Side-chain swaps in a nanobody against a DUF3558 domain-containing protein

The target, a DUF3558 domain-containing protein from Pseudonocardiaceae: MDGRLRRTAPLAALVAGVFLLSACGGGDAASEETSKRLPEGNDACELLEQGAAATALGVSDVEVTPSGFQCDFRAVDGFAGANVIRGQAMDAMATGEEVDLEGTPGTRLEGAGESSCGVGVTLDPDDEAQQFAVIANSDTSDDAKDPCTLSDDVAQAVLNGLPE

The starting nanobody, numbered sequentially like the target: QVQLVESGGGSVQAGGSLRLSCAASGVLFGINTVGWFRQAPGKQREFVAAIKASTGKTYYADSVKGRFTITRDNAKNTMYLQMDSLKPEDTAVYYCNANVEGSYGFFYDYWGQGTQVTVSS

Predicted complex (target, then binder):
């Protein structure tokens, strides 16, 4: 009995290492893709093409409304949409929940609304300009996609369009 | 502060009609949709009908299509739900809703207090 407990004590350090690896998004592929960067400038509409936004939202077409560091992609038919935000710290809305974007770590964002959800992505913690967020809302029907799924899909579309 | 006030609820026999009204007081900016939801006892609130502010287009839950009609009177700042061919399954508290864009594209809901609709067999 006692020798089994002592043999498990060295594994506690390995478990701590496993926790750190799991906290990093649970995939080695994420560390291989962490060199992605946003293009220079402050225009959020440069981060996502209209067609990619429509695909990520699961809608046939979107209207794109530029507003500097924000860019709104809104379904032409229906209520769903997403706002892409660049270069802004979103800590006040962060829940502490981690999101896995195919190996890129993100942070869950929540506001006061029930039909909205978001994700924040930090590409370089030492450069405030190297971060973006997506805030999405769903349609209100019973068959509507979950707004957190929408925000994560749009964030993934942004990541997929970035050069390494 | 904005207040949404419903009226026109009541009791009706199956096959009957009711018209709900929603009057808004105050000013809302950034309106995405205005519409109606309902909640039956022990169930989650469910979508009924809405008007998209940007296009004026109307949307309906499948369970009410062809029976319910949503309209808006801009001059009176009032929205209506005409409910025809009512069924016992339509029995619920009906809520007026405005969905409004806030900072960073988070959307917020304003709710009325609700009006009871009861449809008897």
């Amino acid at each position: 009995m006692d020798g089994r407990l002592r043999r498990t004590a060295p594994l506690a350090a390995l478990v701590a290492g496993v926790f750190l690896l799991s906290a990093c998004g649970g995939g080695d592929a994420a560390s291989e893709e962490t060199s992605k960067r946003l293009p220079e400038g402050n225009d959020a509409c440069e981060l996502l093409e209209q067609g990619a936004a429509a695909t990520a939202l699961g809608v046939s077409d979107v209207e794109v409304t530029p507003s500097g560091f924000q860019c709104d992609f809104r379904a032409v038919d229906g209520f769903a949409g997403a706002n892409v935000i660049r270069g802004q710290a979103m800590d006040a809305m962060a829940t502490g929940e981690e999101v896995d974007l195919e190996g890129t770590p993100g942070t869950r964002l929540e506001g006061a609304g029930e039909s909205s959800c978001g994700v924040g992505v930090t590409l370089d913690p030492d450069d405030e300009a190297q971060q973006f967020a997506v805030i999405a809302n769903s349609d209100t029907s019973d068959d509507a996609k979950d707004p957190c799924t929408l925000s994560d899909d749009v964030a993934q579309a942004v990541l997929n369009g970035l050069p390494e | 502060q904005v207040q949404l006030v419903e009226s026109g609820g009541g009791s009706v026999q199956a096959g009957g009609s009711l018209r709900l009204s929603c009057a808004a007081s105050g000013v809302l900016f950034g309106i995405n949709t205005v519409g109606w939801f309902r909640q039956a006892p022990g169930k989650q609130r469910e979508f009924v009908a809405a008007i998209k502010a940007s296009t004026g287009k109307t949307y309906y839950a499948d369970s009410v299509k062809g029976r319910f009609t949503i309209t808006r009177d801009n001059a009176k700042n009032t929205m209506y739900l005409q409910m025809d061919s009512l069924k016992p399954e339509d029995t619920a508290v009906y809520y007026c809703n405005a969905n409004v864009e806030g900072s960073y594209g988070f959307f917020y809901d304003y709710w009325g207090q609700g009006t009871q609709v009861t449809v008897s067999s």

All structures and binding effects described here, however plausible, were computed rather than measured.

1. For the candidate carrying K57L, N99F and Y108R, predicted binding deteriorated sharply relative to the start. In CDR2, K57 had formed a salt bridge with target D77, which leucine cannot make. In CDR3, N99 had grazed target S115 and Y108 had rested on target A112. No reliable complex emerged, and no single swap could be blamed.

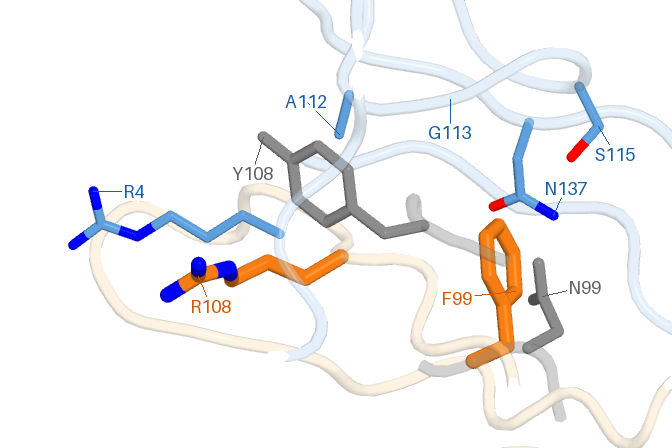
Y108R and N99F near target A112, G113, S115 and N137, with old side chains gray, new ones orange and target residues blue. Only one of the repeated predictions is pictured each time, with dashes for its possible hydrogen bonds; the discussion ignores those that don't recur across predictions.

2. With Y104F applied, binding was predicted to stay about the same, and the starting design was retained. Like tyrosine, phenylalanine at this CDR3 position lay against target I85, M90 and M93 and hydrogen-bonded through its backbone to target N83. The hydroxyl therefore seemed dispensable on this hydrophobic patch.

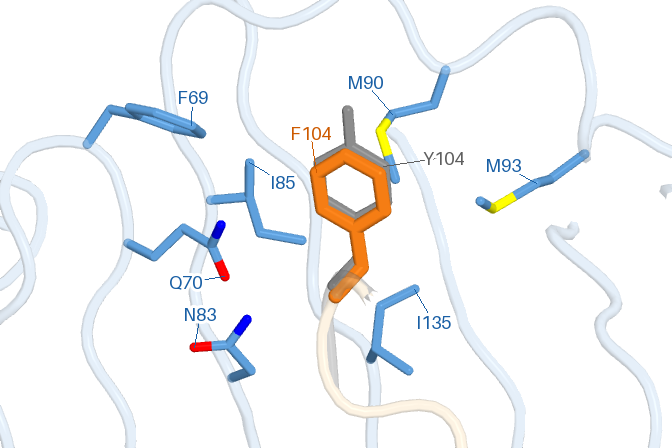
Y104F beside target N83, I85, M90 and M93.

3. The Y59T candidate showed a predicted loss of affinity. Y59, in CDR2, had covered target G78 and F79 while hydrogen-bonding to D77 and the G78 backbone. The threonine complex could not be modelled with confidence, but so short a side chain probably could not replace the ring against this loop.

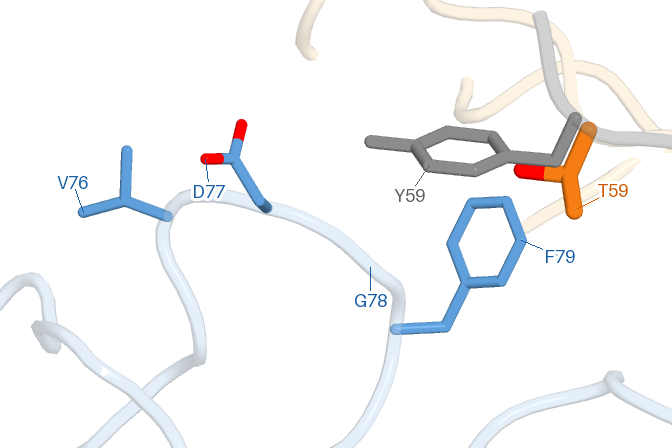
Y59T beside target V76, D77, G78 and F79.

4. For F106H with Y108I, predicted binding fell steeply. F106, in CDR3, had nestled among target M93, E110, G111, S116 and I135, while Y108 lay on target A112. The more polar histidine may have suited the methionine and isoleucine poorly, although the second swap and an uncertain structure left the cause open.

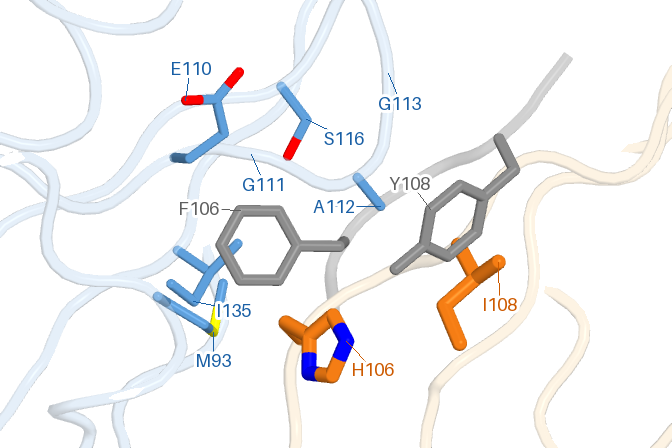
F106H and Y108I near target M93, E110, G111, A112, S116 and I135.

5. With Y104L, F106I and F107L applied, binding was expected to be greatly reduced. These CDR3 rings had together covered target I85, M90, M93 and I135, with F107 also lying against R74 and N137. No convincing placement was found. The smaller replacements were still hydrophobic, suggesting that shape mattered somewhere along this stretch.

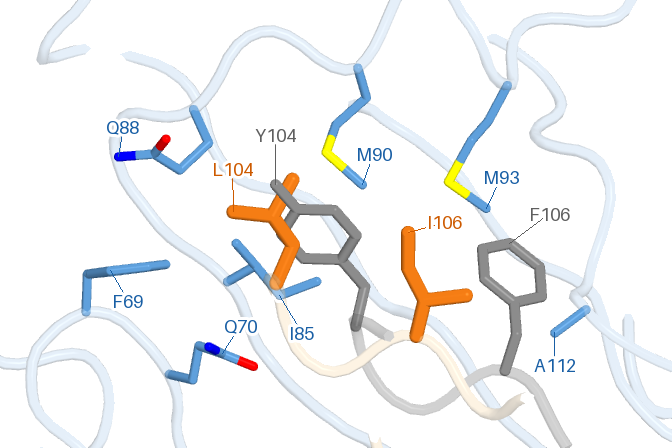
Y104L and F106I near target I85, M90, M93 and A112.

6. Combining Y59W, Y104H and Y108D gave a large predicted loss of affinity. The swaps enlarged the ring on target G78 and F79, put a polar ring where Y104 had met the hydrophobic patch, and replaced the ring on target A112 with an acid. Any could have been responsible, and no dependable structure was available to distinguish them.

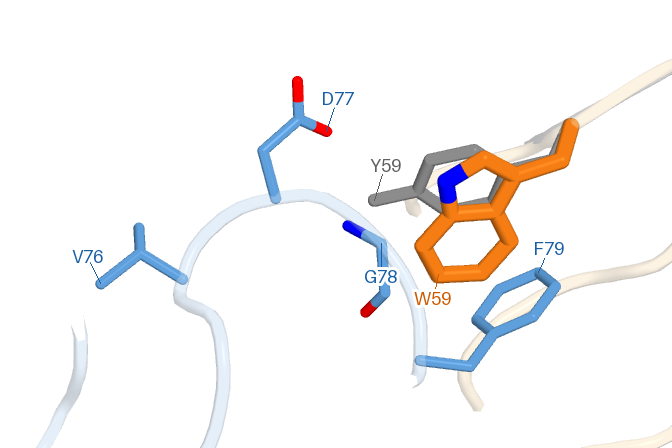
Y59W laid onto the earlier design's pose, beside target V76, D77, G78 and F79.

7. For F107M, predicted binding improved, making this the best design so far. Methionine kept the backbone hydrogen bond to target S116 and the packing against N137, gave up the contact with R74, and settled against S116. A flexible, unbranched chain may have fitted between these polar residues more easily than a rigid ring.

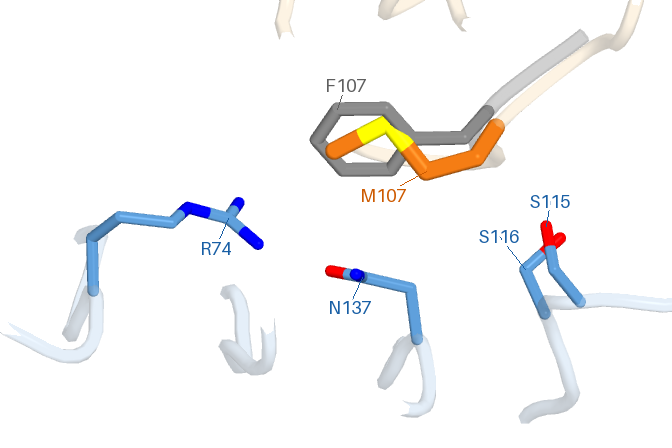
F107M among target R74, S115, S116 and N137.

8. With T33V and G105S added, binding was predicted to be much weaker than in the best design so far. T33, in CDR1, had leaned on target F79, and G105, in CDR3, had only brushed target N83 and I135. Valine removed a hydroxyl and serine added one, but the resulting complex was too uncertain to explain the loss.

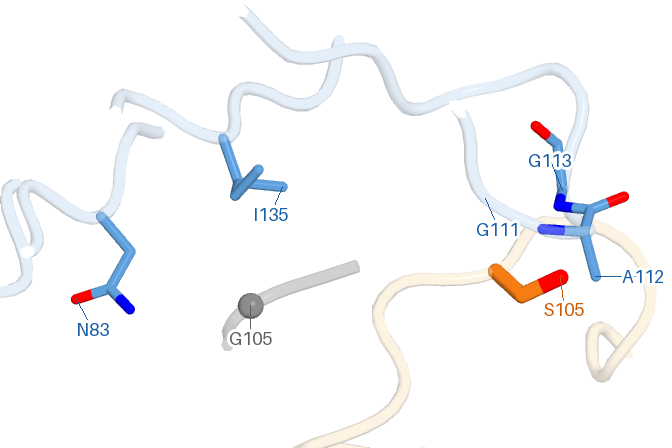
G105S laid onto the earlier design's pose, near target N83, G111, A112 and I135.

9. The candidate with K57M, N99R and G102L showed a predicted gain in affinity, and all three swaps were carried forward. Where N99 had grazed target S115, the long arginine hydrogen-bonded to it, reached the F79 and S138 backbones, and packed against F79. M57 gave up the salt bridge to target D77, and L102, in CDR3, merely brushed target A112. Binder G105 also gained a backbone hydrogen bond to target N137. Arginine was the likeliest contributor, though it was not tested alone.

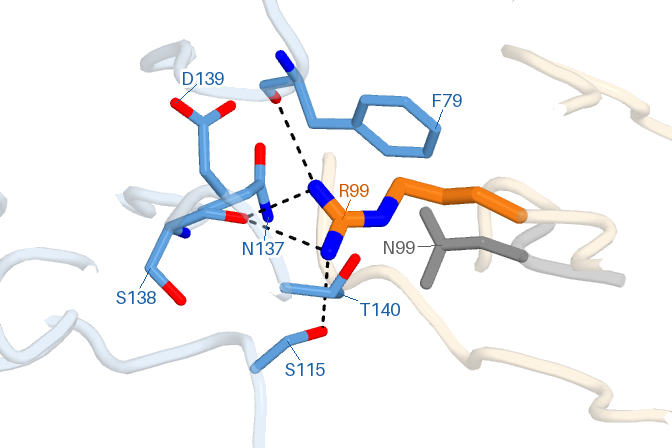
N99R among target F79, S115, N137, S138, D139 and T140.

10. For N32F, predicted binding deteriorated sharply relative to the new best design. The CDR1 asparagine had made only glancing contact with target R74, which did not explain so large an effect. No trustworthy complex was obtained; the bulky ring may have crowded the interface or disturbed its own loop.

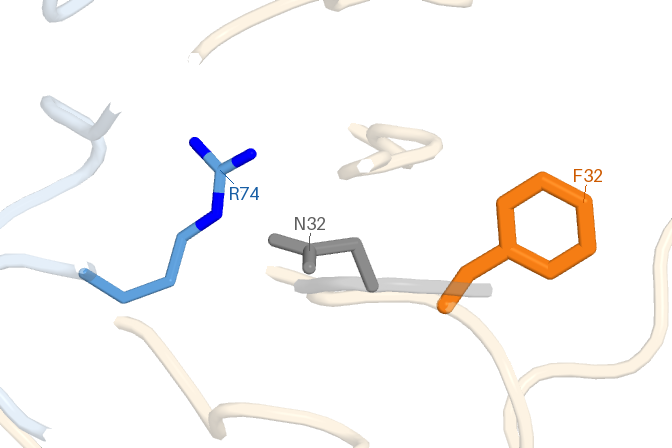
N32F laid onto the earlier design's pose, beside target R74.

11. With R99K and G105S applied, binding was expected to be greatly reduced, and the binder's position became uncertain. Lysine kept the charge but lacked the branched guanidinium group with which R99 could bond to target F79, S115 and S138. G105 had bonded through its backbone to target N137. Serine there had now appeared in two weaker candidates, though never alone.

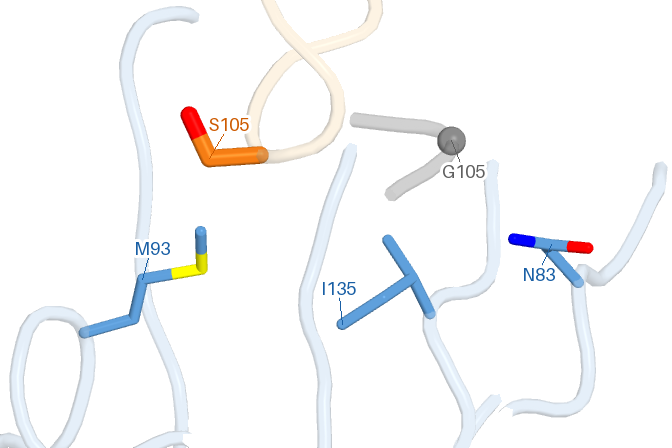
G105S laid onto the earlier design's pose, near target N83, M93 and I135.

12. Reverting with M107F gave a large predicted loss of affinity. Phenylalanine regained its contact with target R74 and kept both the packing on N137 and the backbone bond to S116. These contacts did not account for the drop, but the result agreed with the earlier preference for methionine.

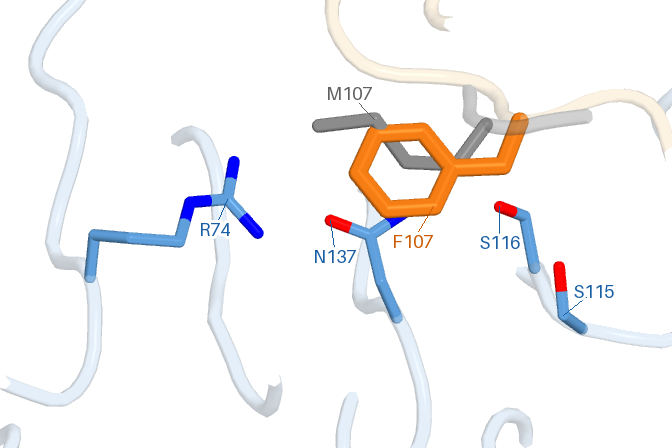
M107F among target R74, S115, S116 and N137.

13. For T33G with F106W, predicted binding improved greatly, and both swaps entered the best design so far. Tryptophan touched the same target residues as phenylalanine had by then: M93, L109, E110, G111, S116, C117 and I135. Its larger ring may have filled that site more completely. Glycine left position 33 scarcely touching target F79, while the binder's framework residue F47 exchanged its contact with F79 for target T140 and S141 and a backbone hydrogen bond to D142. Neither swap could be credited separately.

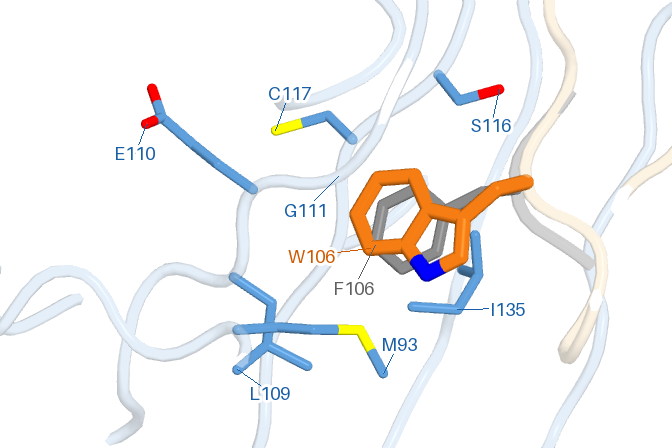
F106W among target M93, L109, E110, G111, S116, C117 and I135.

14. With R99L applied, binding was predicted to be reduced. In the best design so far, R99 hydrogen-bonded to the target S138 backbone. Leucine could only pack against target F79, and the bond between binder G105 and target N137 also disappeared. Hydrophobic contact apparently did not compensate for the lost polar links.

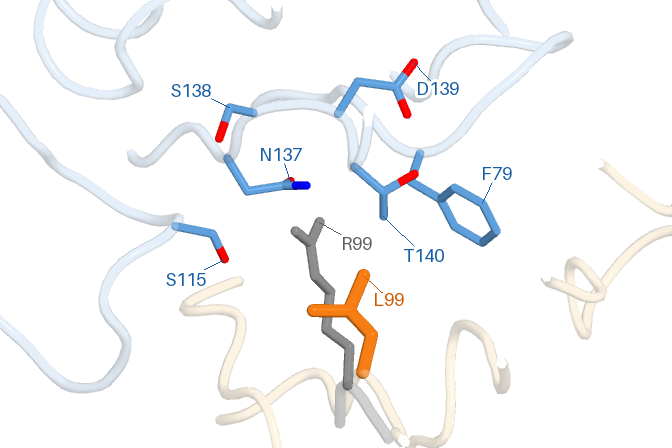
R99L near target F79, S115, N137, S138 and T140.

15. The R99K and Y108K candidate showed a predicted loss of affinity. K99 hydrogen-bonded to target S115 instead of the S138 backbone, while K108, like the tyrosine before it, only skimmed target A112 and G113. This suggested that positive charge alone could not replace arginine, although the second swap may have contributed.

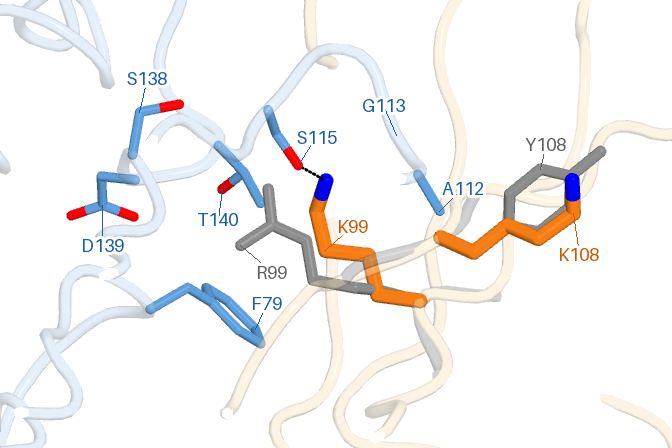
R99K and Y108K near target F79, A112, G113, S115 and S138.

16. For N32F, T58A and Y108T together, predicted binding fell steeply, with no reliable complex. N32 had lightly touched target F79, T58 in CDR2 had made no persistent contact, and Y108 had skimmed target A112 and G113. Such marginal contacts explained little, but N32F had already been unfavorable alone and could have sufficed.

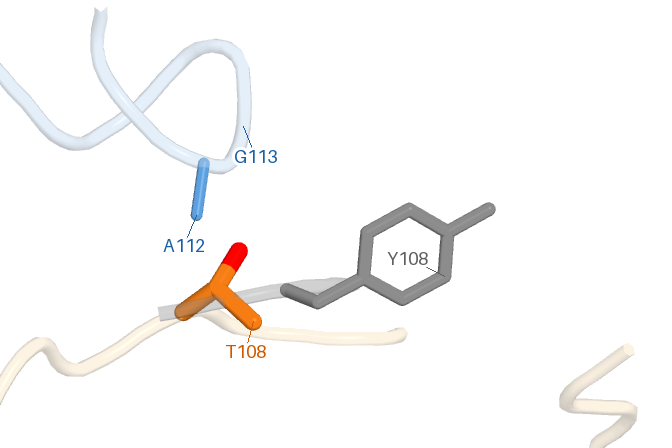
Y108T beside target A112 and G113.

17. With M57K, M107L and D109K applied, binding was expected to be much weaker. K57 restored the salt bridge to target D77, and L107 kept methionine's contacts with target S116 and N137. In CDR3, K109 removed a like-charge pairing with target E114 and packed against E114 and S115, but lost the aspartate's hydrogen bond to S115. That bond or leucine's branched shape may have mattered; the seemingly better charge pairing did not rescue the candidate.

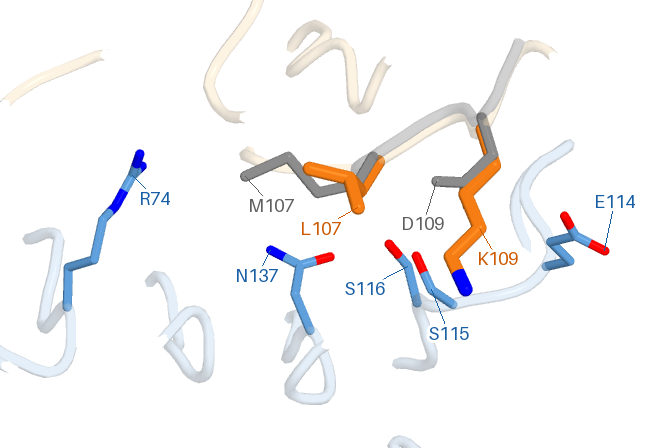
M107L and D109K near target R74, E114, S115, S116 and N137.

18. Combining Y59F and G105Y left predicted affinity about level, and neither swap was kept. F59 still covered target D77, G78 and F79 but lost the hydrogen bond to the G78 backbone. Y105 traded glycine's backbone bond to target N137 for packing against D72 and N83. Either both swaps were tolerated or their effects offset each other, so position 105 did not strictly require a small residue.

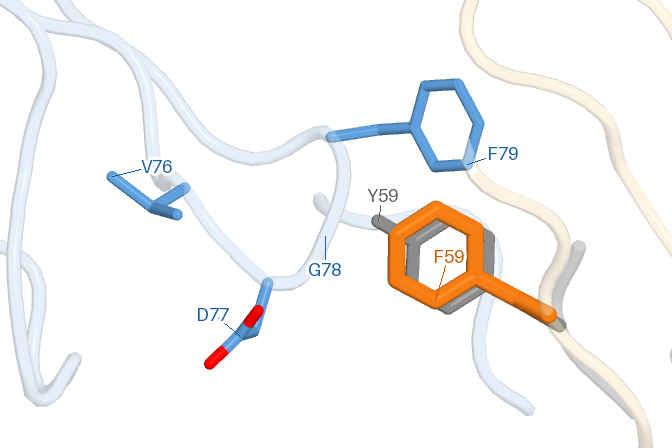
Y59F beside target V76, D77, G78 and F79.

The best design overall was candidate 13, carrying T33G, K57M, N99R, G102L, F106W and F107M, with far stronger predicted binding than the start and a confidently modelled interface: QVQLVESGGGSVQAGGSLRLSCAASGVLFGINGVGWFRQAPGKQREFVAAIKASTGMTYYADSVKGRFTITRDNAKNTMYLQMDSLKPEDTAVYYCNARVELSYGWMYDYWGQGTQVTVSS

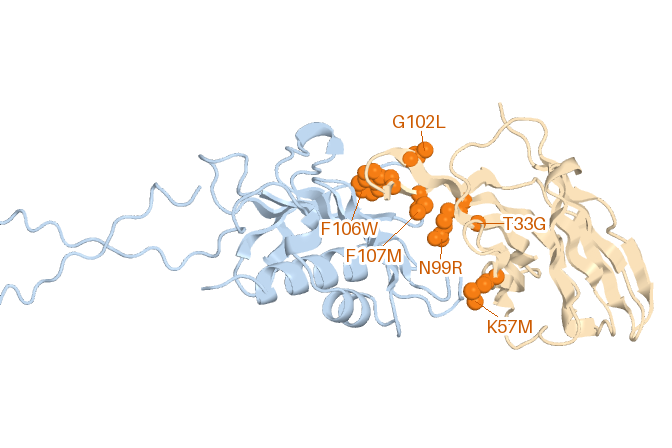
The whole final complex, with the target pale blue, the binder pale orange and side chains that differ from the start shown as orange spheres.

The predictions favored a binder whose CDR3 carried much of the interface. Position 104 suited tyrosine or phenylalanine against target I85, M90 and M93. Position 106 suited a large aromatic side chain between target M93, I135 and the L109 to G111 stretch, with tryptophan doing best when paired with glycine at binder position 33. Flexible methionine was preferred at 107, beside target S116 and N137, and arginine at 99, reaching the target S138 backbone.

In CDR2, the favored arrangement kept a tyrosine or phenylalanine ring at 59 over target D77 to F79, with K52 bonding to the target backbone at A75, V76 and G78. Framework F47 lay against target T140 and S141. The salt bridge from position 57 appeared dispensable.

The predictions argued against phenylalanine at 32 or 107, threonine at 59 and leucine at 99. Lysine at 99, serine at 105, leucine at 107 and replacements of Y108 also warranted caution, although each was tested only alongside other swaps.